The target was a helix-turn-helix protein from Cyanophyceae, or possibly one domain of it. Its binding site was a mostly helical surface with adjoining loops, where an exposed tyrosine lay among arginines and polar side chains.

Target sequence: MKFVQVKRVVEKIKDFPELGERIRQARERDGRPLTIICKECGVSRSYWYQLENENLLAPATEGIIRKIENFLGVDLGVNFND

The starting design was an 85-residue minibinder: SMRERIDEKLLQLFFKLVMKMTEEEFKKASKEVREVVNLVLKEFGLKSLEELKKKLFENEFFEKAMEVIMPKDEKAMEKYVKILQ

Computed backbone of the complex, before any changes:
């Protein structure tokens, strides 16, 4: 082999307007206590309210969003197709 | 339960208010809004809205602060919801 392969990981960050409000509405329609929802999604209540109010210090991971969608049974419109 | 839903509404409103408000907006806020925020600032020895914003990202602090603002009876709860709306 005449070369060395080098891998670069590129993160894609995309803005999703009103996602926090959609999450809030989905939570309210679900009706289970937020403590239960947070436990099953693996996040704290502080993180959840940061998410709803669009005050996160770092972009939310796609994995967290998919957990929320799966647990609440909703499509939040998060896709990376341009 | 109905109480849990009211509690969650209050927490959602308080978090929204604090995180969206600038120091200048805080200074110009209504007496009622300043009183609620100052209650938390005083309880935890915080000196500014910006310190509170930073601390609310800490889960343990968030939970303690929410206990401070959570009134024990329904009349007080309804008052806080109206203030924070």
């Amino acid at each position: 082999m005449k070369f060395v392969q080098v891998k670069r990981v590129v993160e894609k960050i995309k803005d999703f307007p009103e996602l926090g409000e959609r999450i809030r509405q989905a939570r309210e329609r679900d009706g289970r206590p937020l403590t239960i929802i947070c436990k099953e999604c693996g996040v704290s209540r502080s993180y959840w309210y940061q998410l709803e109010n669009e005050n996160l210090l770092a972009p939310a991971t796609e994995g967290i969003i998919r957990k929320i969608e799966n647990f609440l049974g909703v499509d939040l419109g998060v896709n990376f197709n341009d | 339960s109905m109480r849990e839903r009211i509690d969650e509404k209050l927490l959602q409103l308080f978090f929204k208010l604090v995180m969206k408000m600038t120091e200048e907006e805080f200074k110009k806020a209504s007496k009622e809004v300043r009183e609620v925020v100052n209650l938390v600032l005083k309880e935890f020895g915080l000196k500014s809205l910006e310190e509170l914003k930073k601390k609310l990202f800490e889960n343990e602090f968030f939970e303690k602060a929410m206990e401070v603002i959570m009134p024990k009876d329904e009349k007080a709860m309804e008052k806080y919801v109206k203030i924070l709306q």

The binder's first helix ran from target Pro33 past Tyr49 to Asn55, while its fourth and fifth helices met the stretch from Ser44 to Leu57. All structures were computer models, and all binding effects were predicted from them rather than measured.

The first step, K16L/K20H, replaced two lysines in the binder's first helix, both of which grazed target Asn53. Relative to the starting design, the variant was predicted to bind far worse. It had no reliable placement on the target, a result those faint contacts did not explain.

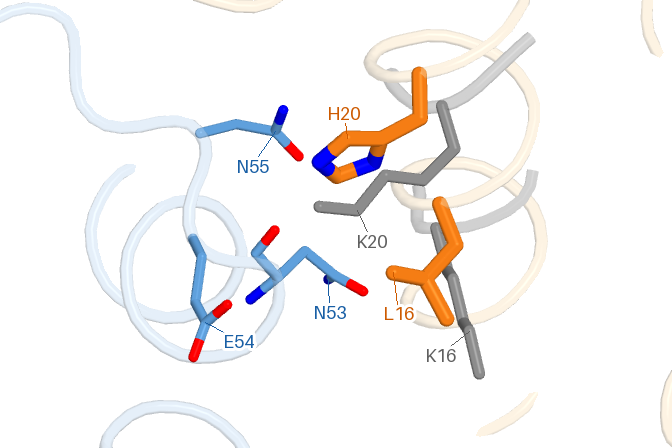
K16L/K20H is overlaid on the earlier pose, with old side chains gray, new ones orange, and target Asn53, Glu54 and Asn55 blue. Here and below, any dashes link polar atoms that lie close in one sampled model; the discussion ignores those that don't recur across predictions.

E8D shortened binder Glu8, a first-helix residue that rested against target Leu34, hydrogen-bonded to its backbone, and used its own backbone to bond with Tyr49. The substitution boosted predicted affinity, and the variant became the current lead. Asp8 kept all these contacts, and binder Lys9 gained a salt bridge to target Glu28. The shorter acid may have let the helix settle more favorably.

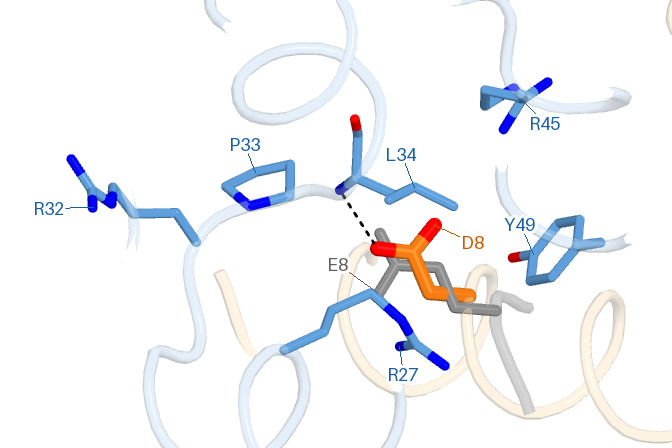
E8D is shown with target Pro33, Leu34, Arg45 and Tyr49.

L11P/F15H changed two first-helix residues: Leu11 lay against target Tyr49, and Phe15 against Tyr49, Gln50 and Asn53. Following this step, the binder was expected to bind far less tightly than the current lead. No convincing complex emerged. Proline may have distorted the helix, or the more polar histidine may have packed poorly.

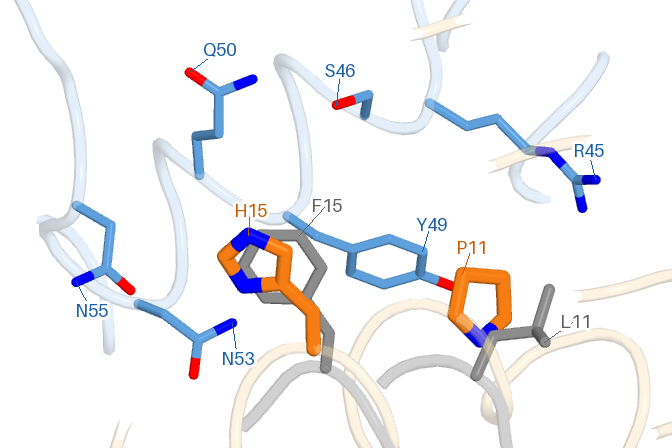
L11P/F15H is overlaid on the earlier pose beside target Tyr49, Gln50 and Asn53.

F62T replaced a ring in the binder's fifth helix that nestled against target Arg45, Ser46 and Tyr49. The computed call was that binding was sharply down. The binder's position became uncertain, perhaps because threonine was too small to cover that surface.

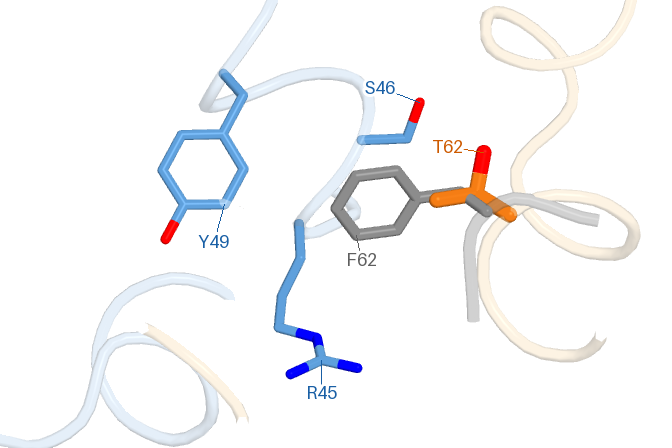
F62T is shown with target Arg45, Ser46 and Tyr49.

E43K reversed the charge of Glu43, in the binder's third helix, which had no lasting contact with the target. With E43K, the binder was predicted to bind much as before, and the current lead was retained. Lys43 also stayed clear of the target, which likely explained the indifference.

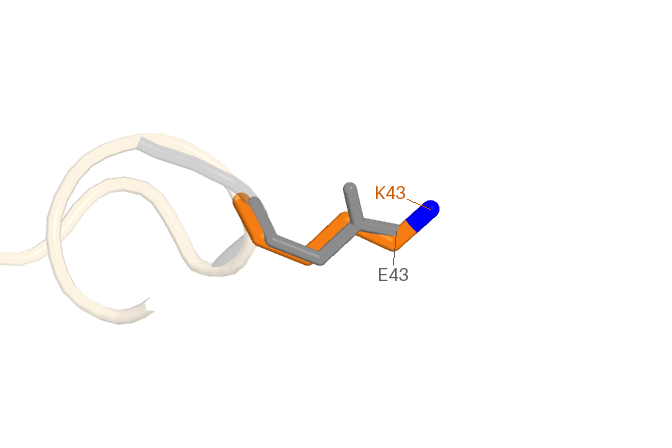
E43K is shown with no target residue close enough to draw.

K16L/L56F altered binder Lys16, which brushed target Asn53, and fourth-helix Leu56, whose backbone hydrogen-bonded to target Ser46. Relative to the current lead, modelled binding was far worse, with no dependable pose. A backbone bond needs no particular side chain, but a bulkier one might have shifted the helix. The loss of Lys16 could equally have been responsible.

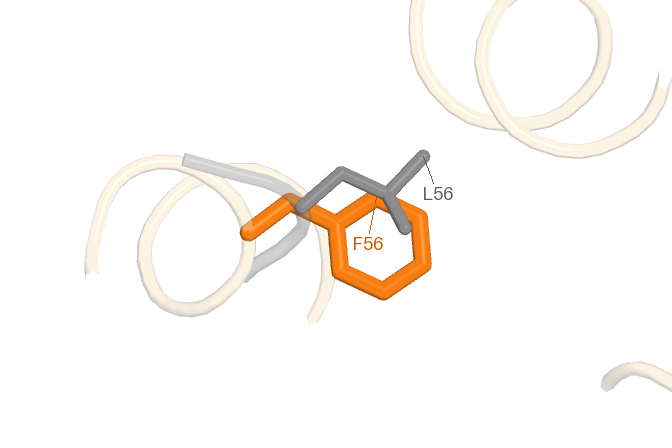
L56F is shown with no target residue close enough to draw.

D8R replaced the binder aspartate that contacted target Leu34 and Tyr49. The substitution severely compromised predicted affinity and left no clear binding arrangement. A long, positive side chain probably fitted badly near target Arg27 and Arg45, where both acids had been accommodated.

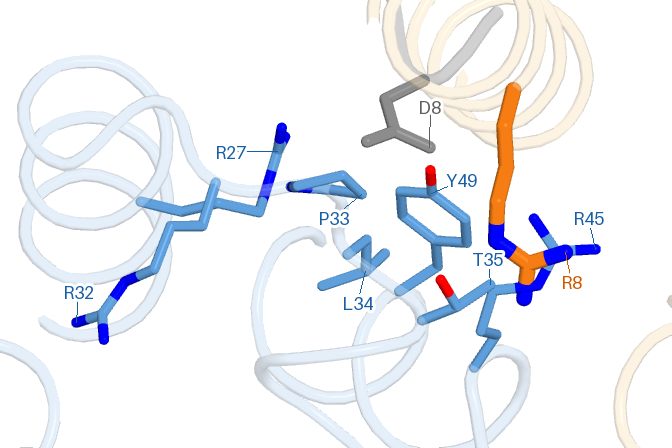
D8R is overlaid on the earlier pose among target Arg27, Leu34, Arg45 and Tyr49.

E4I changed Glu4, which leaned on target Pro33 near the start of the binder's first helix. Following E4I, the binder was expected to hold the target far less tightly. No trustworthy pose resulted. The proline contact alone did not explain this, though an acid may have suited the arginine-rich site.

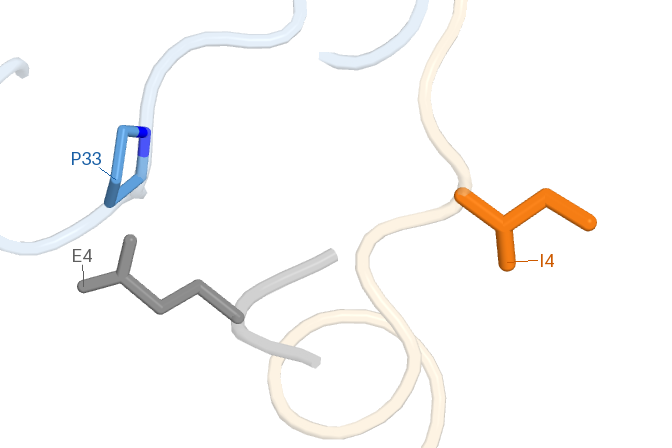
E4I is overlaid on the earlier pose beside target Pro33.

L11H put histidine where binder Leu11 had pressed against target Tyr49. Here the prediction was that binding fell steeply. The complex was poorly defined, possibly because a rigid, polar ring was hard to fit beside target Tyr49 and Arg45.

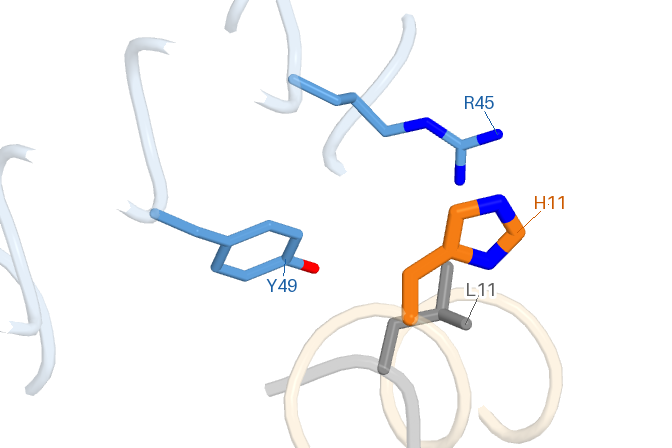
L11H is shown with target Arg45 and Tyr49.

K16N/E63Y replaced binder Lys16, at the fringe of target Asn53, and fifth-helix Glu63, which formed a salt bridge with target Arg45. With this pair, the binder was predicted to bind far less avidly, and it could not be placed reliably. Losing the charge pair was a plausible cause, although neither substitution was tested alone.

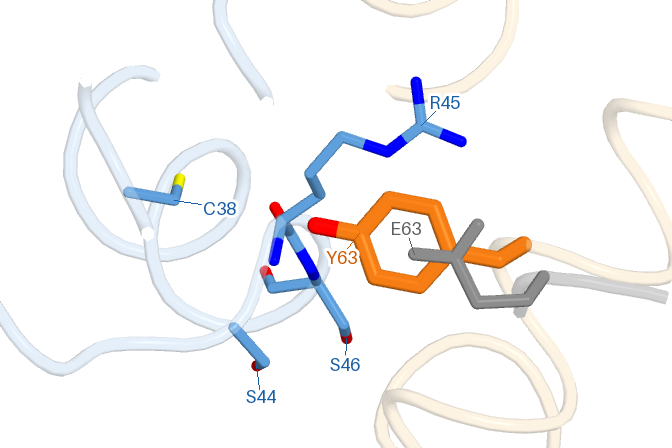
E63Y is overlaid on the earlier pose near target Ser44, Arg45 and Ser46.

Q12I changed a first-helix glutamine that lay against target Arg24 and Tyr49. Relative to the current lead, Q12I was computed to bind far worse. No settled interface appeared, suggesting that branched, nonpolar isoleucine could not follow the contour that flexible glutamine had.

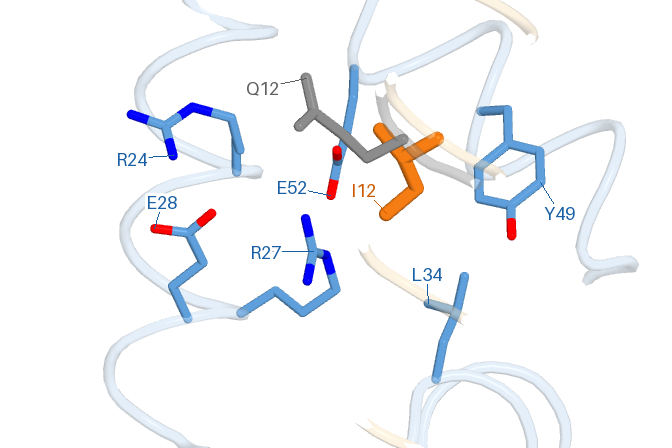
Q12I is shown with target Arg24, Arg27, Glu28 and Tyr49.

F62N exchanged the binder ring resting on target Arg45, Ser46 and Tyr49 for a small amide. The substitution greatly weakened predicted affinity and gave no credible pose. As with threonine, the likely cost was the loss of a broad packing surface.

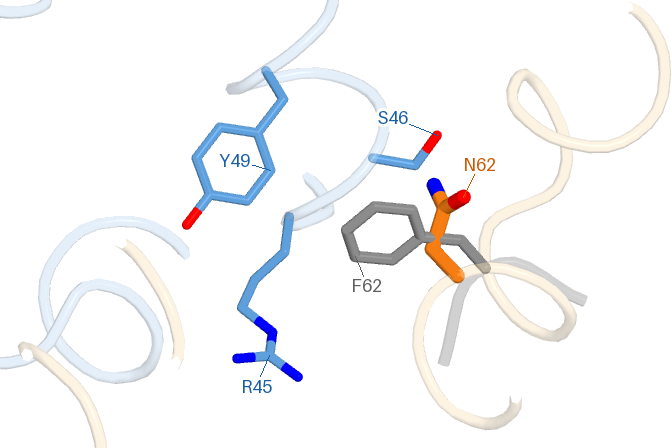
F62N is overlaid on the earlier pose beside target Arg45, Ser46 and Tyr49.

L11D/F62S replaced two binder residues touching target Tyr49, of which Phe62 also met Arg45 and Ser46. Following this step, much looser binding was expected. The binder's placement was again unresolved. Serine fitted the pattern of small polar residues faring badly at position 62, so the effect of Asp11 remained unknown.

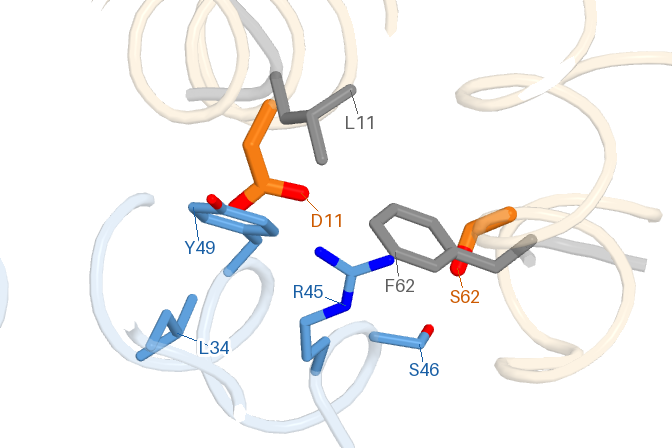
L11D/F62S is overlaid on the earlier pose with target Leu34, Arg45, Ser46 and Tyr49.

L11G/E58D removed the binder leucine side chain lying on target Tyr49 and shortened a loop glutamate that skimmed target Ser46. The computed call was that binding was sharply up, and both substitutions entered the current lead. Gly11 made only glancing contact with Tyr49, as did Asp58 with Ser46. However, binder Asp7 and Asp8 gained salt bridges to target Arg45, and binder Lys20 gained a hydrogen bond to the backbone of target Asn53. Removing leucine may have made room for Arg45 to reach the acids, room that histidine would not have offered, but the two substitutions were not separated.

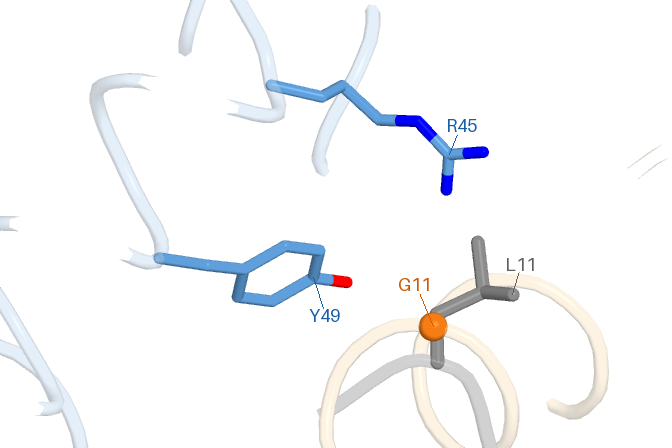
L11G is shown with target Arg45 and Tyr49.

M2E/K20N changed two first-helix residues: Met2 had no persistent target contact, and Lys20 bonded to the backbone of target Asn53. With M2E/K20N, the binder was predicted to bind more avidly, and it became the current lead. Glu2 formed no stable contact, while Asn20 hydrogen-bonded to Asn53. The compact amide may have been a better partner, or the more negative overall charge may have complemented the site's arginines.

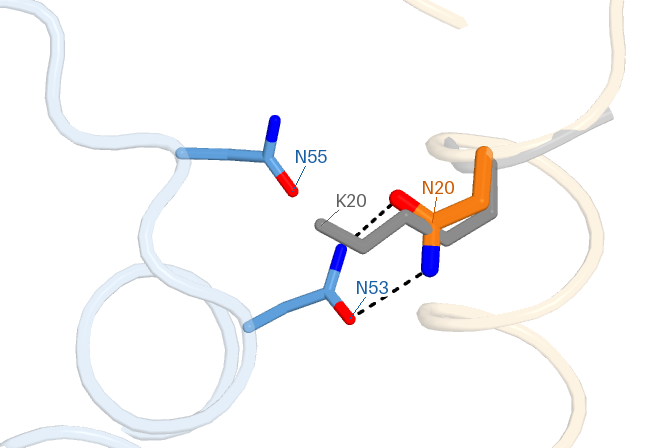
K20N is shown with target Asn53 and Asn55.

F15Y/F57V altered binder Phe15, which covered target Tyr49, Gln50 and Asn53, and fourth-helix Phe57, which lay against target Gln50, Asn55 and Leu57 and bonded to Gln50 through its own backbone. Relative to the current lead, predicted binding was far worse, with no well-defined complex. The added hydroxyl may have crowded the interface, or valine may have left a gap.

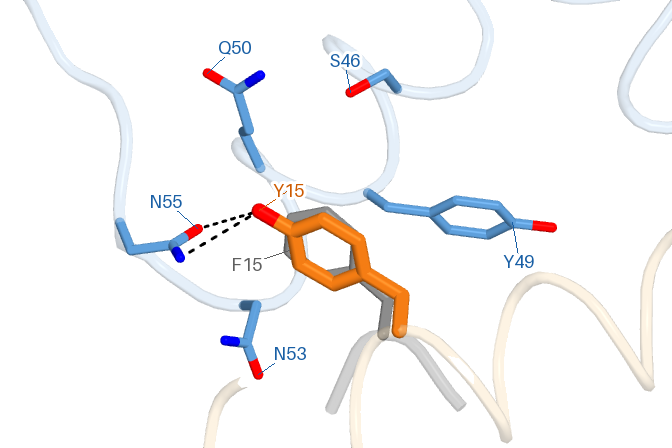
F15Y is shown with target Tyr49, Gln50 and Asn53.

The best design carried M2E/E8D/L11G/K20N/E58D, had a confidently modelled interface, and was predicted to bind far better than the start.

Final sequence: SERERIDDKLGQLFFKLVMNMTEEEFKKASKEVREVVNLVLKEFGLKSLEELKKKLFDNEFFEKAMEVIMPKDEKAMEKYVKILQ

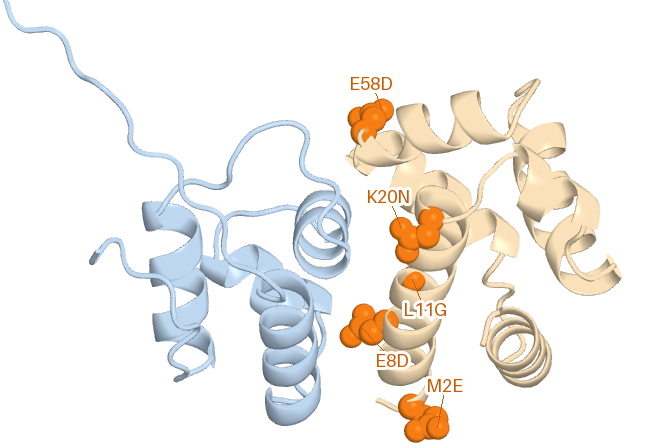
The final complex shows the target in pale blue and the binder in pale orange, with side chains that differ from the start as orange spheres.

Overall, the predictions favored a binder that surrounded target Arg45 with acids, supplied by Asp7, Asp8 and Glu63, and that covered the surface around target Tyr49 and Gln50 with Phe15, Phe57, Phe62 and flexible Gln12. At the edges, binder Glu4 met target Pro33, Met19 met Asn55, and Leu56 and Asn59 hydrogen-bonded to Ser46. Glycine at binder position 11 and asparagine at 20 were also favored, though each only alongside a second substitution.

The predictions argued against arginine at binder position 8, isoleucine at 4 or 12, histidine at 11, and small polar residues at 62. Replacing Phe15, Lys16, Leu56, Phe57 or Glu63 also looked risky, but that evidence came only from paired substitutions.